# Swaps in an antibody Fv against a Pseudomonadota antitoxin

Target antitoxin: MTKKKLLEDIKKNPARIYRAPADVLRDRRFGDAERLEILKSWRGGGDAPGLDALIAEVEQRFAANGHAAE

Starting Fv: VH: QVQLVQSGAEVKKPGASVKVSCRASGYTFTKYFISWVRQAPGQGLEWMGWIFPGLGITDYSQKLQGRVTMTTDTSTNTVYMELRTLQSDDTAVYYCARTLYYGDEDEDDDRDWVWGQGTTVTVSS VL: DVVMTQSPLSLPVTLGQPASISCRSSQSLDPTYNFYDLNWFQQGPGQSPRRLIYKVSNRDSGVPDRFSGSGSGTDFTLKISRVEAEDVGVYYCMQEKQSLFTFGGGTKVEIK

In silico complex, binder last:
């Protein structure tokens, strides 16, 4: 399975793969861009504990590495 | 140089609590997970849980859920592990370990675990 | 929960000879949708543990190339091609699956 296809499958229902949103940070198959996609898809499907704070942390990391700020 | 320095040995009675500190230096404290692992005398390693200090998010082993609390003080780069309702089989060396870097996938990073020196906790009647 | 079983429990070896340590998981480590990591740790007498191997076969920084890891599914192996005196200690496998860590029971390597 390609990384892109895996990412899209995960985004359909992240809670099937991860026990909690913080586990997305521990998945070393993905970088911050993909982690943001997963976490934002998770938020769009319903809230989970700590999700907003986690998204903010990853966005801050992403911006600090020279990526465009949102 | 990355270092984790733990508080000194503790002797406790059954039913008491213990709080072990782990002070980190040499890296960005809020960007790494820290795990606690214990080792009873003559026995193997047992994972207790982890904390992500950047957000204070924790996860504990099922065995210890309800008895353990991990906290952080980001002003001093310190993690605390508190184990309550101690019994004799909680006698062990308690280690903190920096386990994962929170970062981009393309960083060939220091996925190396860095361990504290250990803290001996003795629980005796 | 996953159980990690190591064999042998004690491994006396002659200096300069190879050593092989086995680790078996009670559940297959399927990477399709679950992330996981299979690690090997070394603990010398009176010392904190040190990671040797991650992701089954990758050596950590500073780990000599006489250490190698292999395996898949439920069966994993750590090999030391030529045991040196500094290799004395207890070796643990550890599985990470979905943020849960499980150590094996350990294998004590000693020079006979």

The site is rich in arginine. It centres on the target's L25, R26 and R28, with M1, L6, D9, I17, R19 and R29 toward the light chain and R35, L54, E57 and R61 toward the heavy chain.

All structures and binding effects here are computed; none is measured. Numbering is sequential along each chain. Binder residues are marked heavy or light, and unmarked residues belong to the target. The baseline is the best design so far.

## Mutant 1

Heavy F33L and R111K with light N34R and D37N are a predicted loss for binding. The mutant has no reliable pose, so only the old contacts offer clues. Heavy F33 rests on L25 and R26, while light D37 forms a salt bridge with R28. Removing that acid and adding an arginine near R29 may make the binder too positive.

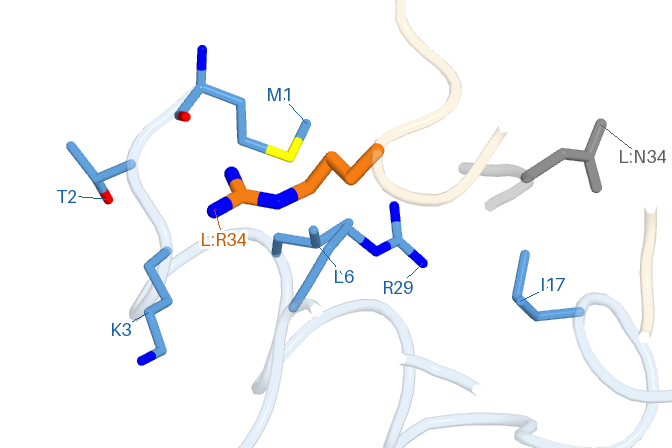
Light N34R near I17 and R29, laid onto the baseline pose, with the old side chain gray, the new one orange and the target's residues blue. In every panel, a dashed line is a polar contact in that particular model; the text counts only contacts that most of the models share.

## Mutant 2

Relative to the baseline, heavy Y102R with light P31A, S99K and L100K is predicted to bind worse. Again no dependable pose emerges. Heavy Y102 lies against R61, light S99 hydrogen-bonds to D23 and R26, and light L100 leans on R19. Positive side chains in these places plausibly repel the arginines.

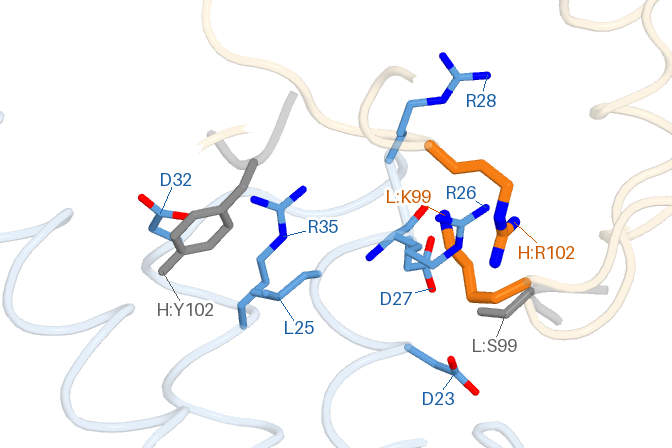
Heavy Y102R and light S99K, laid onto the baseline pose, with D23, L25, R26 and R28.

## Mutant 3

Heavy Y101D makes the binder stickier in the prediction and becomes the baseline. In CDR-H3, the tyrosine packs against and hydrogen-bonds to R61, whereas the aspartate holds no steady contact. Elsewhere, light E96 gains a salt bridge with R28, light F35 meets R29 and light T32 meets M1. The benefit may come from charge complementarity or from letting the interface resettle.

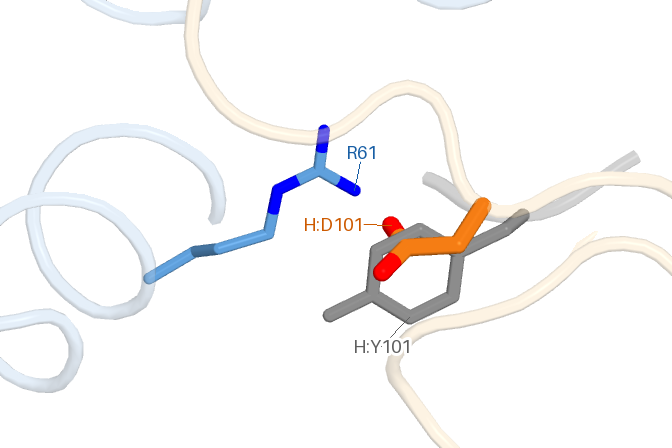
Heavy Y101D with the target's R61.

## Mutant 4

Introducing heavy Y102I and light Y33L lowers predicted affinity. Heavy I102 keeps L25 but trades R28 and R35 for R61. In CDR-L1, light Y33 covers M1, L6, D9 and I17 and hydrogen-bonds to D9; the leucine only grazes R16 and I17. That lost coverage is a plausible cost, though either swap could be responsible.

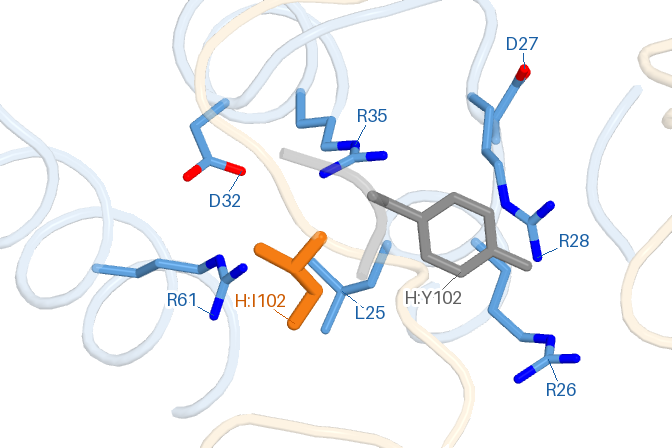
Heavy Y102I with L25, R28, R35 and R61.

## Mutant 5

Heavy L100I, G103P and D109P with light Y33L are a predicted gain, and all are carried forward. Heavy P103 sits against R28, F30 and G31, where the glycine made only glancing contacts nearby. Heavy I100 exchanges packing on R28 for a backbone hydrogen bond to it, while heavy 109 has no lasting contact before or after. Light L33 keeps M1 and I17 but gives up L6 and D9. The prolines may stiffen CDR-H3, but no swap can be credited alone.

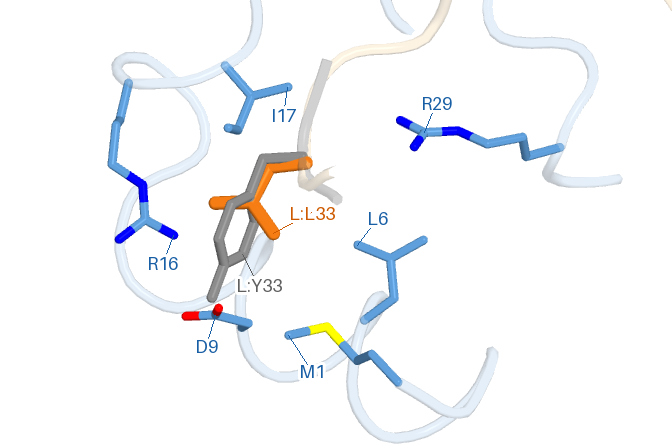
Light Y33L with M1, L6, D9 and I17.

## Mutant 6

Against the baseline, light D37G with E96H is expected to bind far worse. Light D37 pairs with R28, and light E96 with both R26 and R28. Glycine and a mostly neutral histidine cannot replace those charges, which may be why the mutant finds no convincing pose.

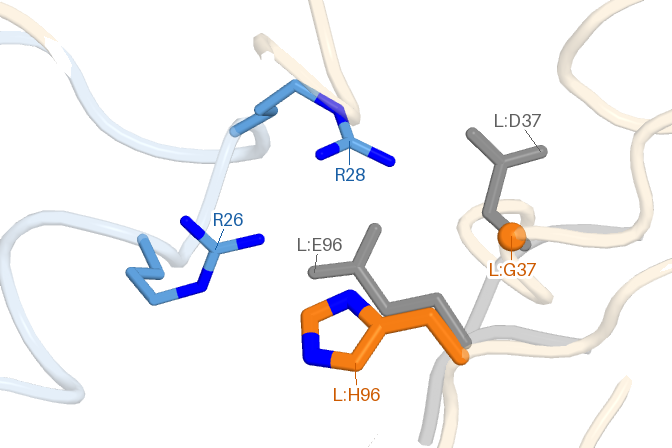
Light E96H and D37G, laid onto the baseline pose, with R26 and R28.

## Mutant 7

Heavy F33D and T99W with light Q98H and F101W leave the binder far less sticky as modelled. No pose can be trusted. Heavy F33 and T99 and light F101 all border R26, and light Q98 hydrogen-bonds to the I17 backbone. Tryptophans may crowd R26, while aspartate offers L25 little nonpolar surface.

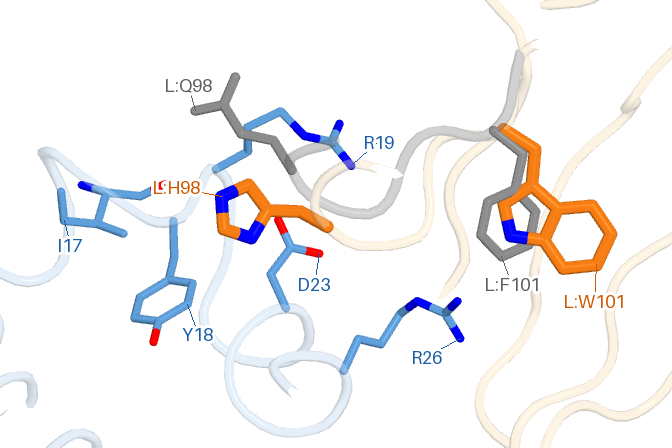
Light Q98H and F101W, laid onto the baseline pose, with I17, R19 and R26.

## Mutant 8

Introducing heavy D101Y sharply decreases predicted affinity. In this baseline the aspartate has a salt bridge with R26 and a backbone hydrogen bond to R35. The tyrosine instead lies on L25, R35 and R61 and hydrogen-bonds to R61, while heavy P103 loses G31. Together with mutant 3, this isolated reversal suggests that a small acid suits the position better than a ring, despite the ring's broader contact.

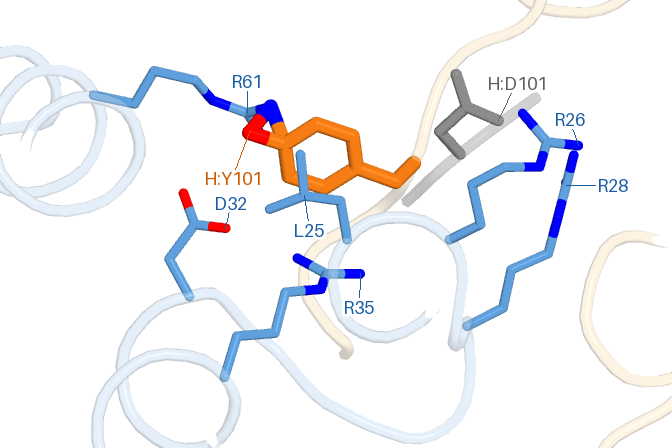
Heavy D101Y with L25, R26, R35 and R61.

## Mutant 9

Heavy G54A with light L33Y is a computed gain for binding and becomes the baseline. In CDR-H2, the alanine reaches E57 where glycine had no steady contact, and neighbouring heavy F52 picks up L54. The restored light Y33 regains L6 and its hydrogen bond to D9, which leucine's side chain cannot make. Both swaps add contact, and their shares cannot be separated.

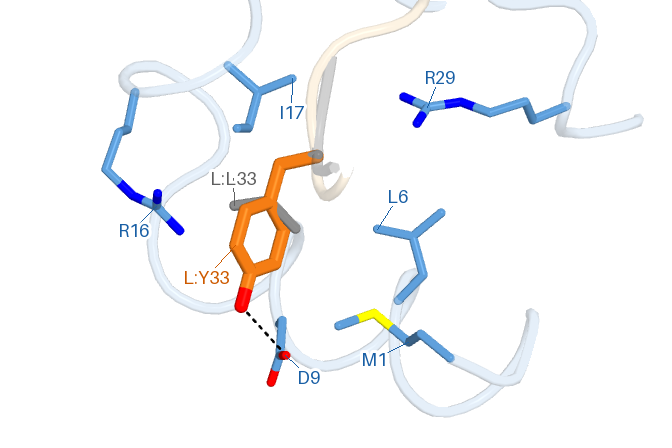
Light L33Y with M1, L6, D9 and I17.

## Mutant 10

Light N34S is predicted to bind about the same as the baseline and is not kept. Asparagine and serine both just brush I17 and R29, so this position seems to contribute little with either small polar residue.

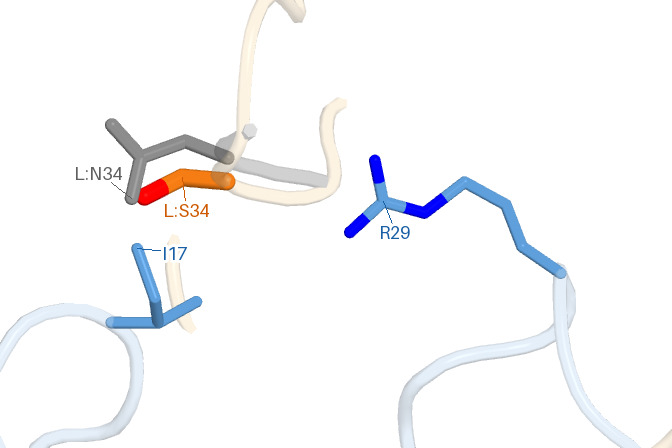
Light N34S with I17 and R29.

## Mutant 11

Heavy I57Y, D101V and P103Q with light S99N make the binder far less sticky in the prediction. Heavy V101 touches L25 but cannot pair with R26. Heavy Q103 leaves R28, F30 and G31 for R61, and heavy Y57 leaves A22 and L54 for G50. Light N99 preserves the serine's contacts, so the heavy swaps are the likelier cause.

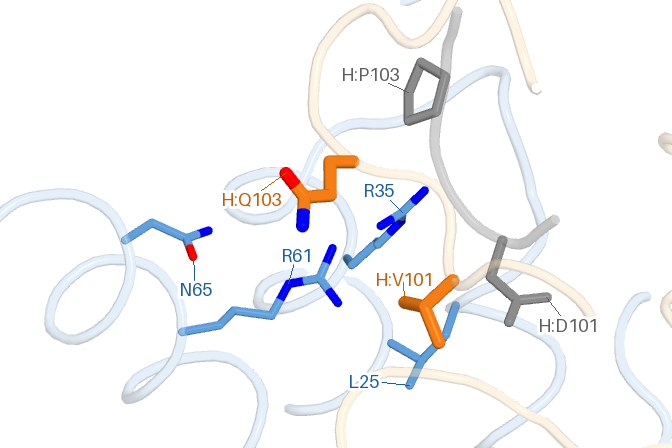
Heavy P103Q and D101V with L25, R35 and R61, the old binder laid onto the new pose.

## Mutant 12

Introducing heavy F33L, F52I and I57L with light L100I greatly reduces predicted affinity, leaving no credible pose. In the baseline, these heavy residues cover A22, L25 and L54, and light L100 touches R19. Every swap stays hydrophobic, so shape probably matters: smaller aliphatic side chains may not fill the space of the rings.

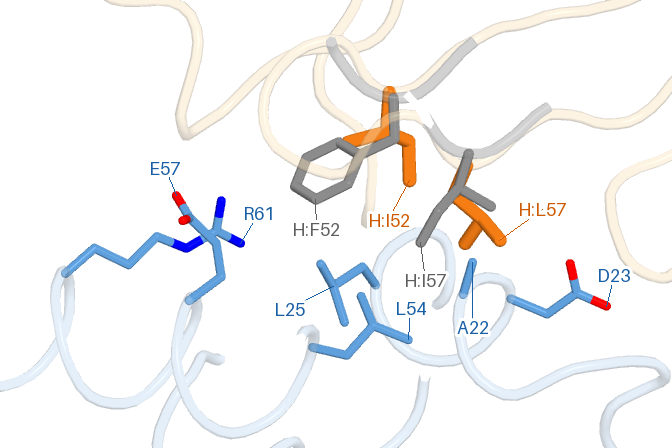
Heavy F52I and I57L, laid onto the baseline pose, with A22, L25, L54 and E57.

## Mutant 13

Light F35N with F101M is a large predicted loss. Light F35 spans D27, R28 and R29; the asparagine gains a hydrogen bond to the R26 backbone but loses R28. Light M101 scarcely reaches R26, on which the phenylalanine rested. Flat rings stack well against arginine, which may be what is missing.

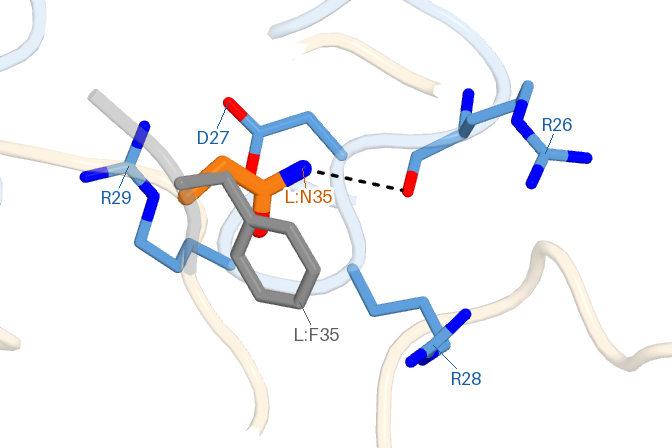
Light F35N with R26, D27, R28 and R29.

## Mutant 14

Relative to the baseline, heavy F52Y, I100F and D101R with light F35Y are expected to bind far worse. Heavy Y52 hydrogen-bonds to E57 but loses L54, and light Y35 hydrogen-bonds to R28 but loses R29. Heavy F100 spreads over L25, R26 and R28. Heavy R101 forfeits the R26 salt bridge and finds no stable partner. That charge reversal is a likely contributor, consistent with the other replacements of this aspartate.

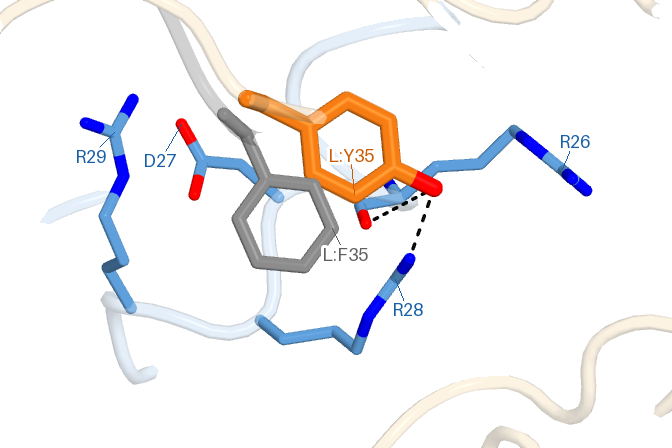
Light F35Y with R26, D27, R28 and R29.

## Mutant 15

Heavy F52M, A54Y and D59Y with light T32Y render the binder far less sticky as computed. No reliable pose remains. The swaps remove heavy F52's ring from L25 and L54 and heavy D59's salt bridge with R19. Tyrosines may also be too bulky where heavy A54 meets E57 and light T32 meets M1.

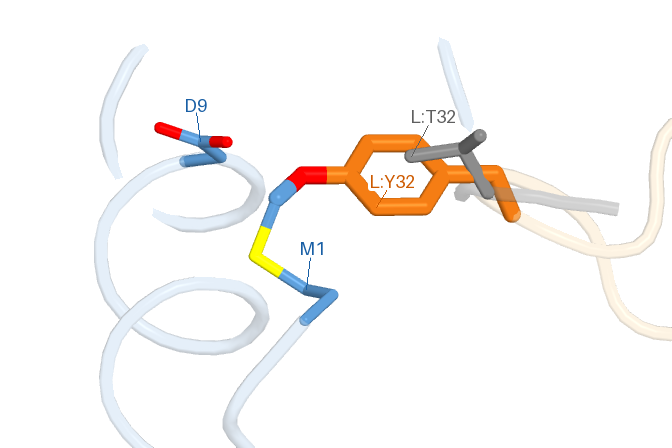
Light T32Y with M1 and D9.

## The resulting design

Mutant 9 is the best overall, with a confidently modelled interface and far better predicted binding than the start. It carries heavy G54A, L100I, Y101D, G103P and D109P, and its light chain is back to the starting sequence.

Final Fv: VH: QVQLVQSGAEVKKPGASVKVSCRASGYTFTKYFISWVRQAPGQGLEWMGWIFPALGITDYSQKLQGRVTMTTDTSTNTVYMELRTLQSDDTAVYYCARTIDYPDEDEDPDRDWVWGQGTTVTVSS VL: DVVMTQSPLSLPVTLGQPASISCRSSQSLDPTYNFYDLNWFQQGPGQSPRRLIYKVSNRDSGVPDRFSGSGSGTDFTLKISRVEAEDVGVYYCMQEKQSLFTFGGGTKVEIK

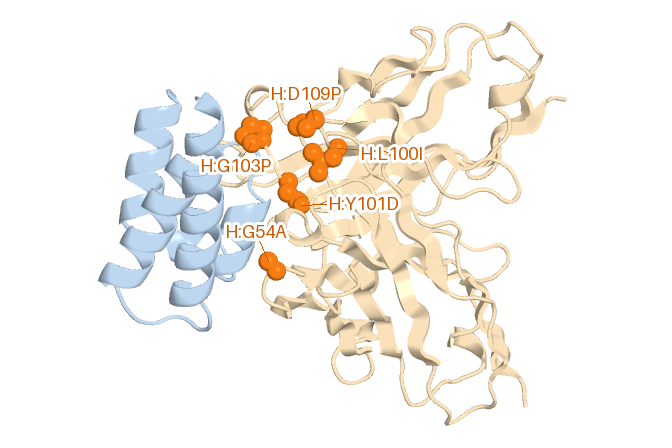
The final complex, with the target pale blue, the binder pale orange and side chains that differ from the start as orange spheres.

## What this target wants

The predictions favor acids around R26 and R28. The clearest case is aspartate at heavy 101, supported by single swaps in both directions. Light D37 and E96 also pair with these arginines, and heavy D59 with R19, though their evidence comes from combined swaps.

Around these charges, the predictions favor well-fitted packing: phenylalanines at heavy 33 and 52 over L25, phenylalanines at light 35 and 101 against the arginines, and tyrosine at light 33 over M1, L6, D9 and I17. Proline at heavy 103 and alanine at heavy 54 belong to improved designs but are never tested alone. Light 34 accepts asparagine or serine.

The predictions disfavor mutants that remove the acids, add positive charge near the arginines, strip out the phenylalanine rings or put bulky residues in place of small ones. Extra hydrogen bonds do not appear to offset those losses.